Student: A tryptophan stands out from a helix of this target, with leucines and acidic side chains around it. The protein is a polymerase nucleotidyl transferase domain-containing protein from Bacteroidota.

The target sequence is: MKIKDSIHAKLIDFTTLCKLYNVKNLYAFGSSTTDHFDEDLSDIDLLIEIDENDPLERGEKLLAIWDKLEEFFQIKVDLLTQSSLKNPILRKNIDATKILIYDGKRQKVSL

The starting minibinder is: MREEYIKAIKEFLVKMSGNPDFRRQLAENSDIVEELNSISSDDPEDYLNVGNKVIELVVDIIMNIKDKEARKEFRALRAELVKIVEEAKGLQ

Modelled complex:
Amino acid sequence: MKIKDSIHAKLIDFTTLCKLYNVKNLYAFGSSTTDHFDEDLSDIDLLIEIDENDPLERGEKLLAIWDKLEEFFQIKVDLLTQSSLKNPILRKNIDATKILIYDGKRQKVSL
Amino acid sequence: MREEYIKAIKEFLVKMSGNPDFRRQLAENSDIVEELNSISSDDPEDYLNVGNKVIELVVDIIMNIKDKEARKEFRALRAELVKIVEEAKGLQ
């Protein structure tokens, strides 16, 4: 998995980024989790939950970490939250195929 | 206080609805607009909560916009909404 190699090449930087933004859970889904991933043609699909109760702060952290993830991976990132998933068929597909990348409870990458 | 606050939020949404993608997505979430139009409680916990819902909706809409330049523009405009909400909370 290409994104696993990218994360592990800069593991401390990635972990520090997730801690800084209070990431509770980060998942990859879609083509980014397969061996057929083509970084020139595909976006990285991520599902994120941020552990922040204040909606003003949560929105700022969410939008800011989106830029940082694109900078980290050097690939366009499609970032979603559960609340931004309106299509129930898409939600079901994501839930069936998502892979945990970062576990905020343990403050550790889970790949 | 409630009336001025709700009016400021409505004016912000009208401004953002100049973008057709934002307007379409806002229409798909019409329950928030209905709540803005019907809120009559003068309890700050009630009417300030509507603003919090609008903030979360705006973030959700921005996340569904694929054009990176439009996304940056909306992030900057979102700062105006945050200011409206923060000023209202500071008066309570």
């Amino acid at each position: 998995m290409k994104i696993k190699d990218s994360i592990h090449a800069k593991l401390i930087d990635f972990t520090t980024l997730c801690k800084l933004y209070n990431v509770k859970n980060l998942y990859a889904f879609g083509s980014s989790t397969t061996d057929h991933f083509d970084e020139d043609l595909s976006d990285i699909d991520l599902l994120i939950e941020i552990d922040e109760n204040d909606p003003l702060e949560r929105g700022e952290k969410l939008l800011a970490i989106w830029d940082k993830l694109e900078e980290f991976f050097q690939i366009k990132v499609d970032l979603l939250t559960q609340s931004s998933l309106k299509n129930p068929i898409l939600r079901k597909n994501i839930d069936a195929t998502k892979i945990l990348i970062y576990d905020g409870k343990r403050q550790k990458v889970s790949l | 206080m409630r009336e001025e606050y709700i009016k400021a939020i409505k004016e912000f949404l009208v401004k953002m609805s100049g973008n057709p993608d934002f307007r379409r997505q806002l229409a798909e979430n019409s329950d928030i607009v209905e709540e803005l139009n019907s809120i009559s409680s003068d309890d700050p916990e009630d009417y300030l909560n509507v603003g919090n819902k609008v903030i979360e909706l705006v973030v959700d809409i921005i996340m569904n916009i694929k054009d990176k330049e439009a996304r940056k523009e909306f992030r900057a405009l979102r700062a105006e909404l945050v200011k409206i909400v923060e000023e209202a909370k500071g008066l309570q």

How do they meet?

Tutor: All the structures and outcomes here are computed, so they are plausible predictions that no measurement has confirmed. The tryptophan is the target's Trp66. Together with Pro55, Leu56, Leu62 and Leu63 it forms a greasy strip, bordered by Glu60, Asp67 and Glu70. The binder lays its fourth and fifth helices along this strip, with its Met63 against the tryptophan and its Lys68, Arg75 and Arg78 paired with the acids.

Student: What happens with the binder's Asn29 to Ser?

Tutor: Predicted affinity falls. This loop asparagine only grazes the target's Lys86, and the serine candidate cannot be placed reliably on the target. So faint a contact does little to explain the loss.

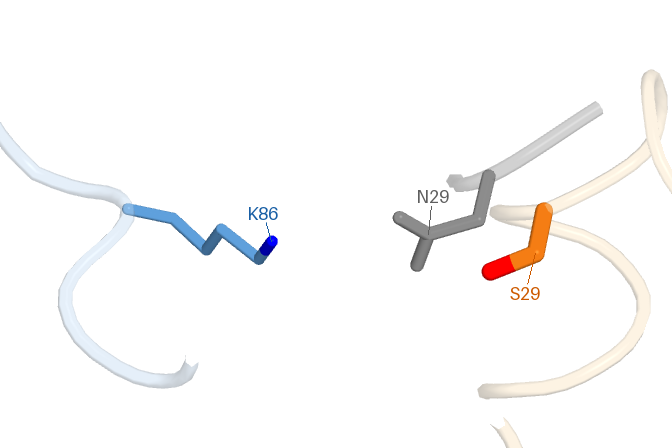
Asn29 to Ser is shown near the target's Lys86, with the old side chain gray, the new one orange and target residues blue. Here and below, any dashes link polar atoms that lie close in one sampled model; the text counts only contacts that most of the models share.

Student: And Arg75 to Leu, on the fifth helix?

Tutor: That is predicted to bind better, and it becomes the best design so far. The arginine touches the target's Leu63 and forms a salt bridge with Asp67. Leucine gives up the bridge and nestles against the target's Leu62, Leu63 and Trp66. Covering that nonpolar patch seems to be worth more than the charge pair.

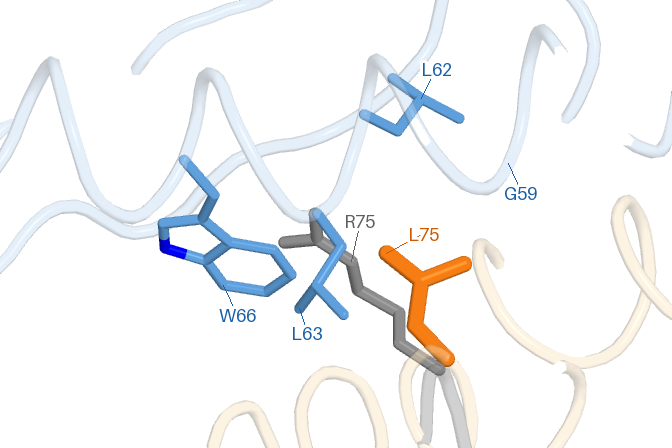
Arg75 to Leu is shown with the target's Gly59, Leu62, Leu63 and Trp66, the old binder laid onto the new pose.

Student: Keeping Leu75, what about Lys68 to Asn, Arg71 to Ile and Arg78 to Ile?

Tutor: Predicted affinity falls sharply. In the best design so far, these residues form salt bridges with the target's Asp43, Asp78 and Glu60, respectively. Their neutral replacements cannot, and no dependable arrangement emerges. Lost charge pairing is a likely cause, though no single change can be blamed.

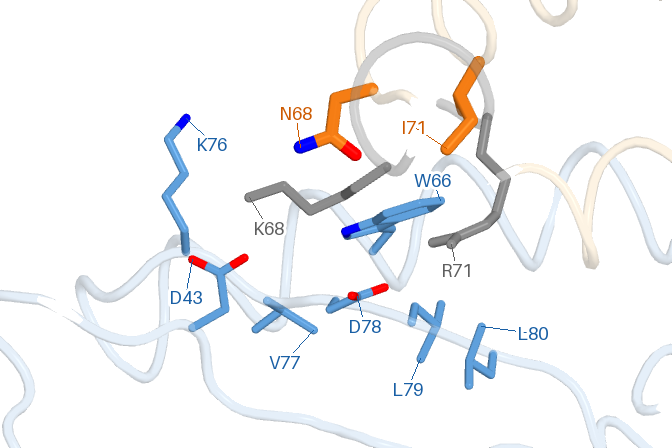
Lys68 to Asn and Arg71 to Ile are overlaid on the earlier pose, near the target's Asp43, Trp66, Asp78 and Leu79.

Student: How about Lys68 to Trp, Lys72 to Met and Arg78 to Val?

Tutor: This candidate is predicted to bind far worse, and its placement is uncertain. Besides the bridges from Lys68 and Arg78, it removes those from Lys72 to the target's Asp67 and Glu70. Greasy side chains, taken together, appear to be poor substitutes along this acidic border.

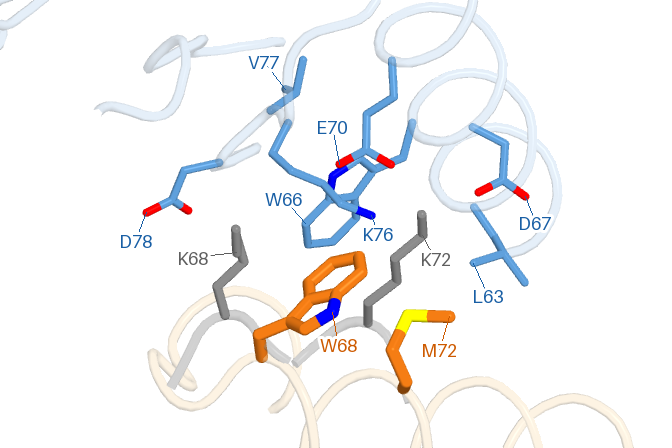
Lys68 to Trp and Lys72 to Met are overlaid on the earlier pose, near the target's Trp66, Asp67, Glu70 and Asp78.

Student: What does Leu75 to Phe do?

Tutor: It brings a large fall in predicted affinity. Leucine fits against the target's Leu62, Leu63 and Trp66, whereas phenylalanine yields no trustworthy complex. Both are hydrophobic, so the ring's size or shape may be the trouble in this pose.

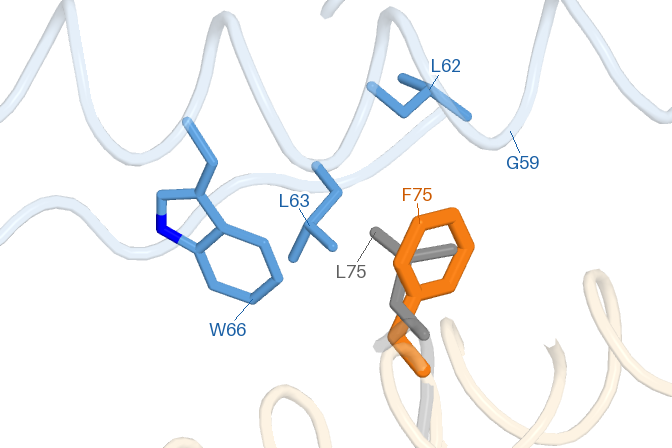
Leu75 to Phe is shown beside the target's Gly59, Leu62, Leu63 and Trp66.

Student: And Arg71 to Leu?

Tutor: Predicted affinity rises, and Leu71 joins Leu75 in the best design so far. The arginine leans on the target's Trp66, pairs with Asp78 and hydrogen-bonds to the Leu79 backbone. With leucine the binder shifts, setting the new side chain against the target's Gly59, Leu62, Leu63 and Trp66. The binder's Val59 also reaches that glycine. Fuller coverage of the greasy strip probably outweighs the lost polar links.

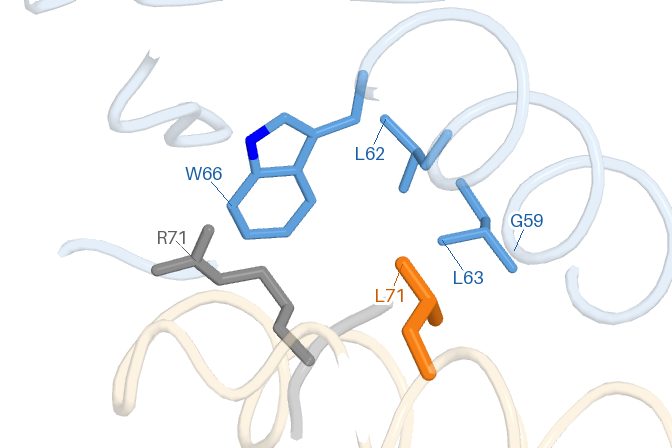
Arg71 to Leu is shown with the target's Gly59, Leu62, Leu63 and Trp66, the old binder laid onto the new pose.

Student: From there, what of Lys68 to Arg, Lys72 to His and Phe74 to His?

Tutor: Binding is predicted to be much worse. After the shift, Lys68 bridges to the target's Asp67 and Glu70, Lys72 touches its Leu63, and Phe74 covers its Leu56 and Gly59. The candidate has no reliable placement. Histidines may serve those nonpolar contacts poorly, but the changes cannot be separated.

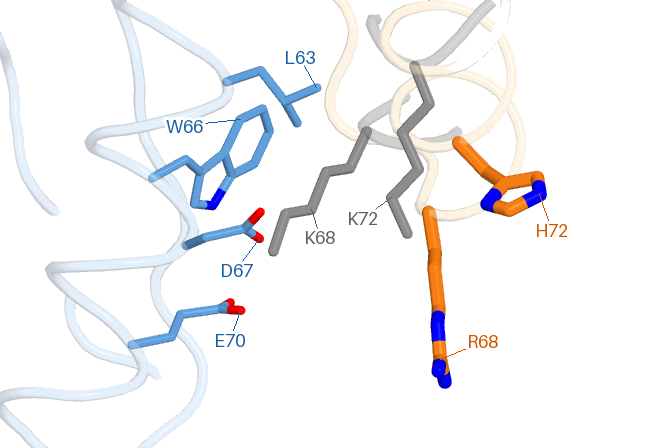
Lys68 to Arg and Lys72 to His are overlaid on the earlier pose, by the target's Leu63, Trp66, Asp67 and Glu70.

Student: Suppose Lys68 to Arg comes with Leu13 to Gly and Lys83 to Arg?

Tutor: Predicted affinity falls steeply. Arg68 keeps the bridges to the target's Asp67 and Glu70, and binder positions 13 and 83 have no lasting target contact before or after. Glycine might destabilize the binder's first helix, though nothing isolates that effect.

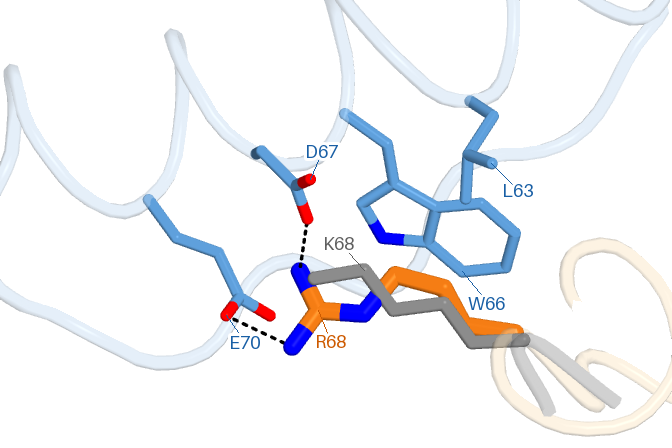
Lys68 to Arg is shown with the target's Leu63, Trp66, Asp67 and Glu70.

Student: What about Met63 to Tyr, on the fourth helix?

Tutor: It is predicted to bind far worse. Methionine lies between the target's helical Leu62 and Trp66 and its Leu79 and Thr81. With tyrosine no convincing complex forms, which suggests that a broad, rigid ring cannot follow the flexible chain into that space.

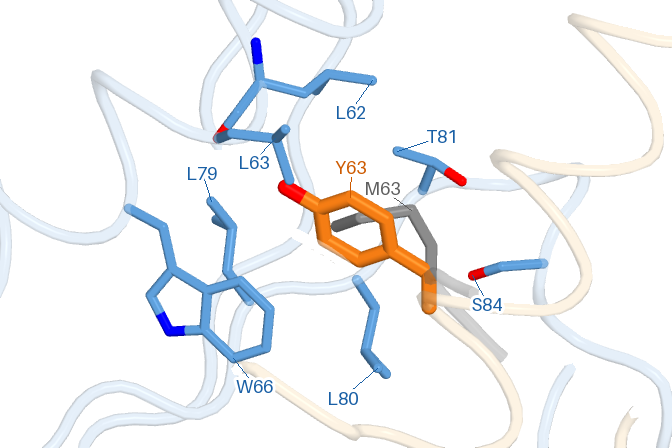
Met63 to Tyr is shown among the target's Leu62, Trp66, Leu79 and Thr81.

Student: And Ile61 to Met?

Tutor: Here predicted affinity falls. Neither side chain steadily touches the target, yet the binder's Val59 and Leu71 lose the target's Gly59, and Phe74 loses its Leu56. Despite some new contacts elsewhere, the helices may sit less well.

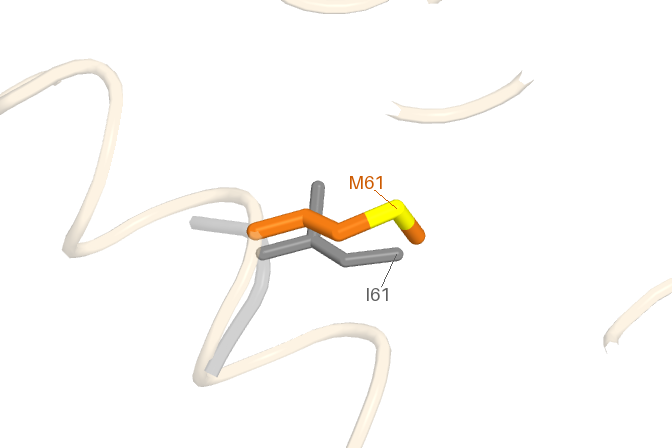
Ile61 to Met is shown with no target residue close enough to draw.

Student: How does Ile65 to Glu fare?

Tutor: Much worse binding is predicted. This position also makes no steady contact in either form, but the binder's Val59, Leu71 and Phe74 all leave the target's Gly59. A charge in place of a hydrophobic side chain perhaps disturbs the binder's own packing.

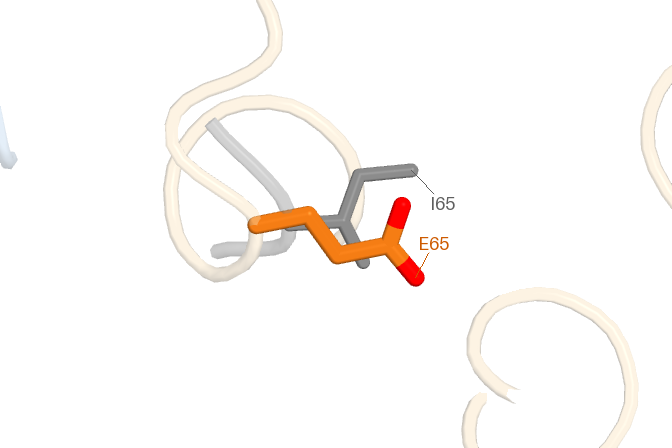
Ile65 to Glu is shown without target residues, as none lies near enough.

Student: What about Phe74 to Val?

Tutor: The candidate is predicted to bind worse. The ring rests on the target's Leu56 and Gly59, while valine just brushes Leu56. Glycine leaves a hollow on a helix surface, and valine is probably too short to fill it from here.

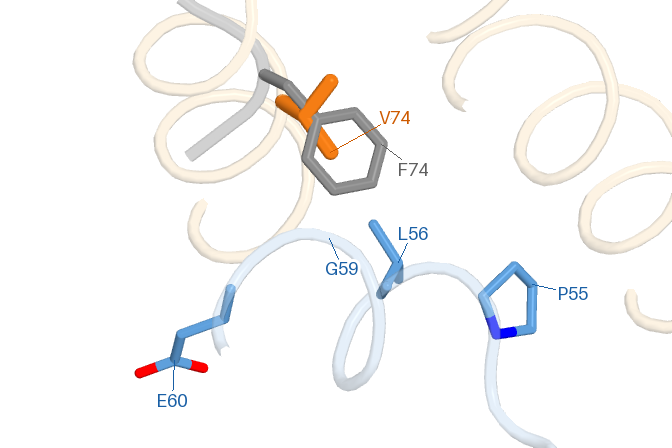
Phe74 to Val is shown opposite the target's Pro55, Leu56, Gly59 and Glu60.

Student: And Leu75 to His?

Tutor: Predicted affinity is essentially unchanged, so leucine stays. Since the shift, Leu75 lies against the target's Glu60 and Leu63. Histidine loses the leucine contact but hydrogen-bonds to the glutamate, apparently an even trade. The phenylalanine candidate belongs to the earlier pose, where this position has greasier surroundings.

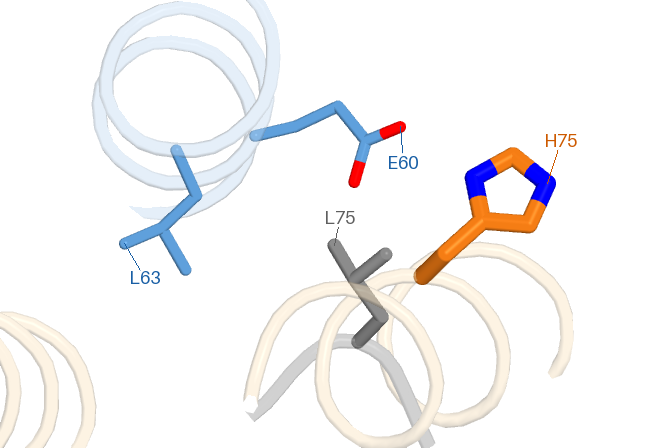
Leu75 to His is shown beside the target's Glu60 and Leu63.

Student: What comes of Asp60 to Phe?

Tutor: Predicted affinity falls a long way. Aspartate hydrogen-bonds to the target's Ser83, whereas phenylalanine cannot and merely rests against Ser84. This small polar patch seems to need a hydrogen-bonding partner.

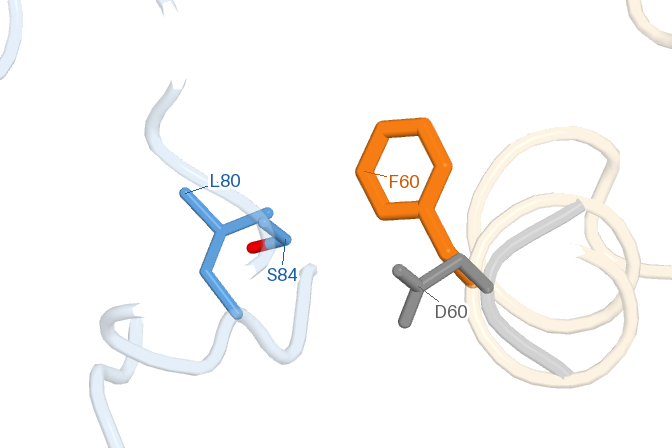
Asp60 to Phe is shown with the target's Leu80 and Ser84, the old binder laid onto the new pose.

Student: And Arg78 to Tyr?

Tutor: That is predicted to bind far worse. Arginine lies along the target's Leu56 and Glu60 and forms a salt bridge with Glu57. Tyrosine keeps the packing and even hydrogen-bonds to the target's Leu56 backbone, but loses the bridge. Positive charge likely matters here.

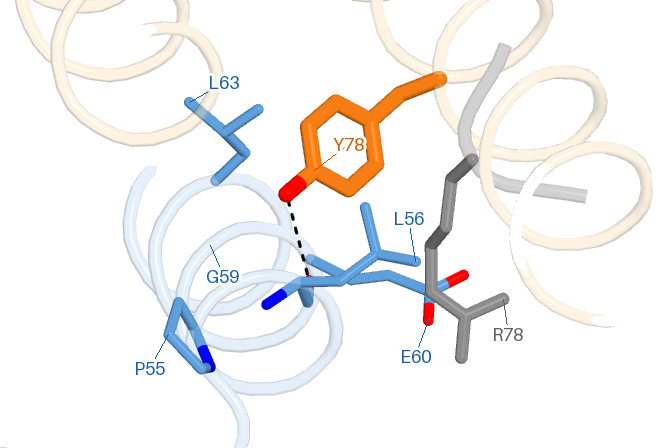
Arg78 to Tyr is shown with the target's Leu56, Gly59 and Glu60, the old binder laid onto the new pose.

Student: How about Met63 to Leu?

Tutor: Predicted affinity falls, though less than with tyrosine. Leucine retains the target's Trp66 and Leu79 and picks up Leu63, but loses Leu62 and Thr81. Methionine's longer, unbranched chain appears to fit best.

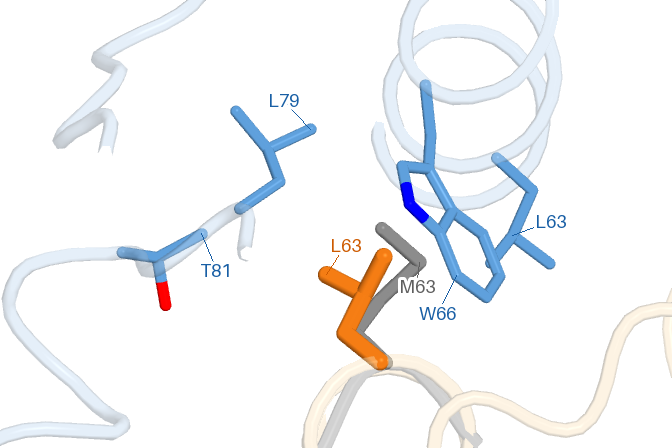
Met63 to Leu is shown with the target's Leu63, Trp66, Leu79 and Thr81, the old binder laid onto the new pose.

Student: What does Asp60 to Tyr do?

Tutor: It is predicted to bind much worse. Like phenylalanine, tyrosine touches the target's Ser84 and loses the hydrogen bond to Ser83. Its hydroxyl does not restore that bond, so the polar group probably needs to be on a short side chain.

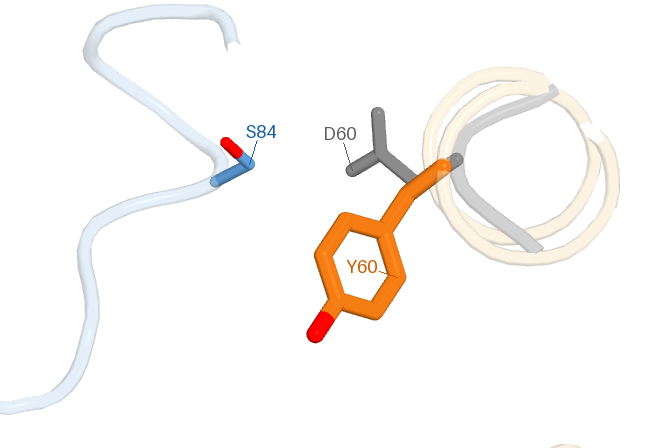
Asp60 to Tyr is shown with the target's Ser84, the old binder laid onto the new pose.

Student: And Glu56 to Val, Lys66 to His and Leu71 to Glu together?

Tutor: Predicted affinity rises, and all three are kept. Val56 touches the target's Pro55 as the glutamate does, offering it a more nonpolar partner. In the binder's loop, His66 trades lysine's contacts with the target's Asp78 and Leu80, salt bridge included, for Trp66 and Lys76. Glu71 still touches the target's Leu63 and Trp66, but loses Gly59 and Leu62 and brings a like charge near Asp67, which looks unfavorable. Meanwhile the binder's Asp60 gains a hydrogen bond to the target's Thr81. The gain belongs to the set, and any one change could be a cost.

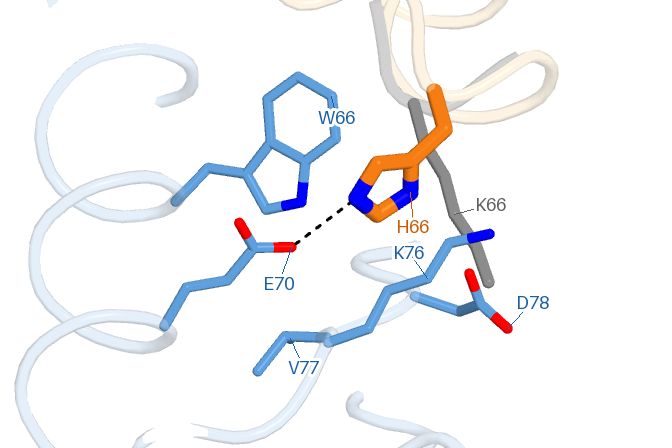
Lys66 to His is shown with the target's Trp66, Lys76 and Asp78, the old binder laid onto the new pose.

Student: Which design is best overall?

Tutor: That one, which is predicted to bind far better than the start, with a confidently modelled interface. It carries Glu56 to Val, Lys66 to His, Arg75 to Leu and, by way of leucine, Arg71 to Glu.

Its sequence is: MREEYIKAIKEFLVKMSGNPDFRRQLAENSDIVEELNSISSDDPEDYLNVGNKVIVLVVDIIMNIHDKEAEKEFLALRAELVKIVEEAKGLQ

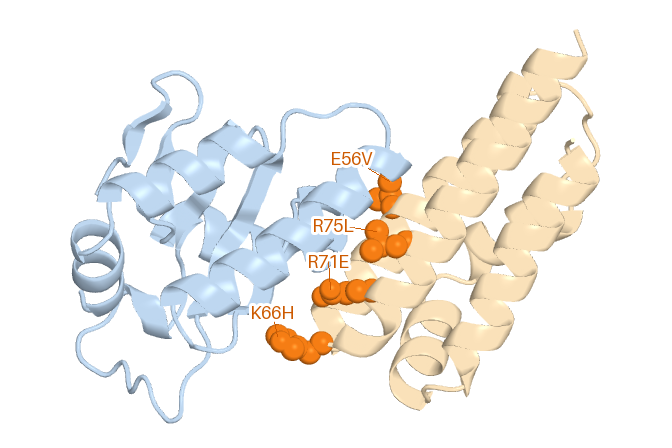
The whole final complex is shown with the target pale blue, the binder pale orange and side chains that differ from the start as orange spheres.

Student: So what does this target want from a binder?

Tutor: The predictions favor well-fitted nonpolar cover for the target's strip from Pro55 to Trp66. On the binder, that means a flexible methionine at 63 and a large hydrophobic ring at 74, supported by Ile55, Val56 and Val59. Leucine is favored over arginine at 71 and 75, although 75 later tolerates histidine and 71 accepts glutamate alongside other changes.

Around the strip, they favor a short hydrogen-bonding side chain at binder position 60, facing the target's Thr81 and Ser83. They also favor positive charge at binder position 78, for the target's Glu57 and Glu60, and probably at 68, for its Asp67 and Glu70.

They argue against aromatic rings at binder positions 60, 63 and 78, phenylalanine at 75 in the earlier pose, and stripping several positive charges from the border at once. They also favor leaving the binder's Ile61 and Ile65 in place, since residues with no steady target contact may still hold the binding helices in position.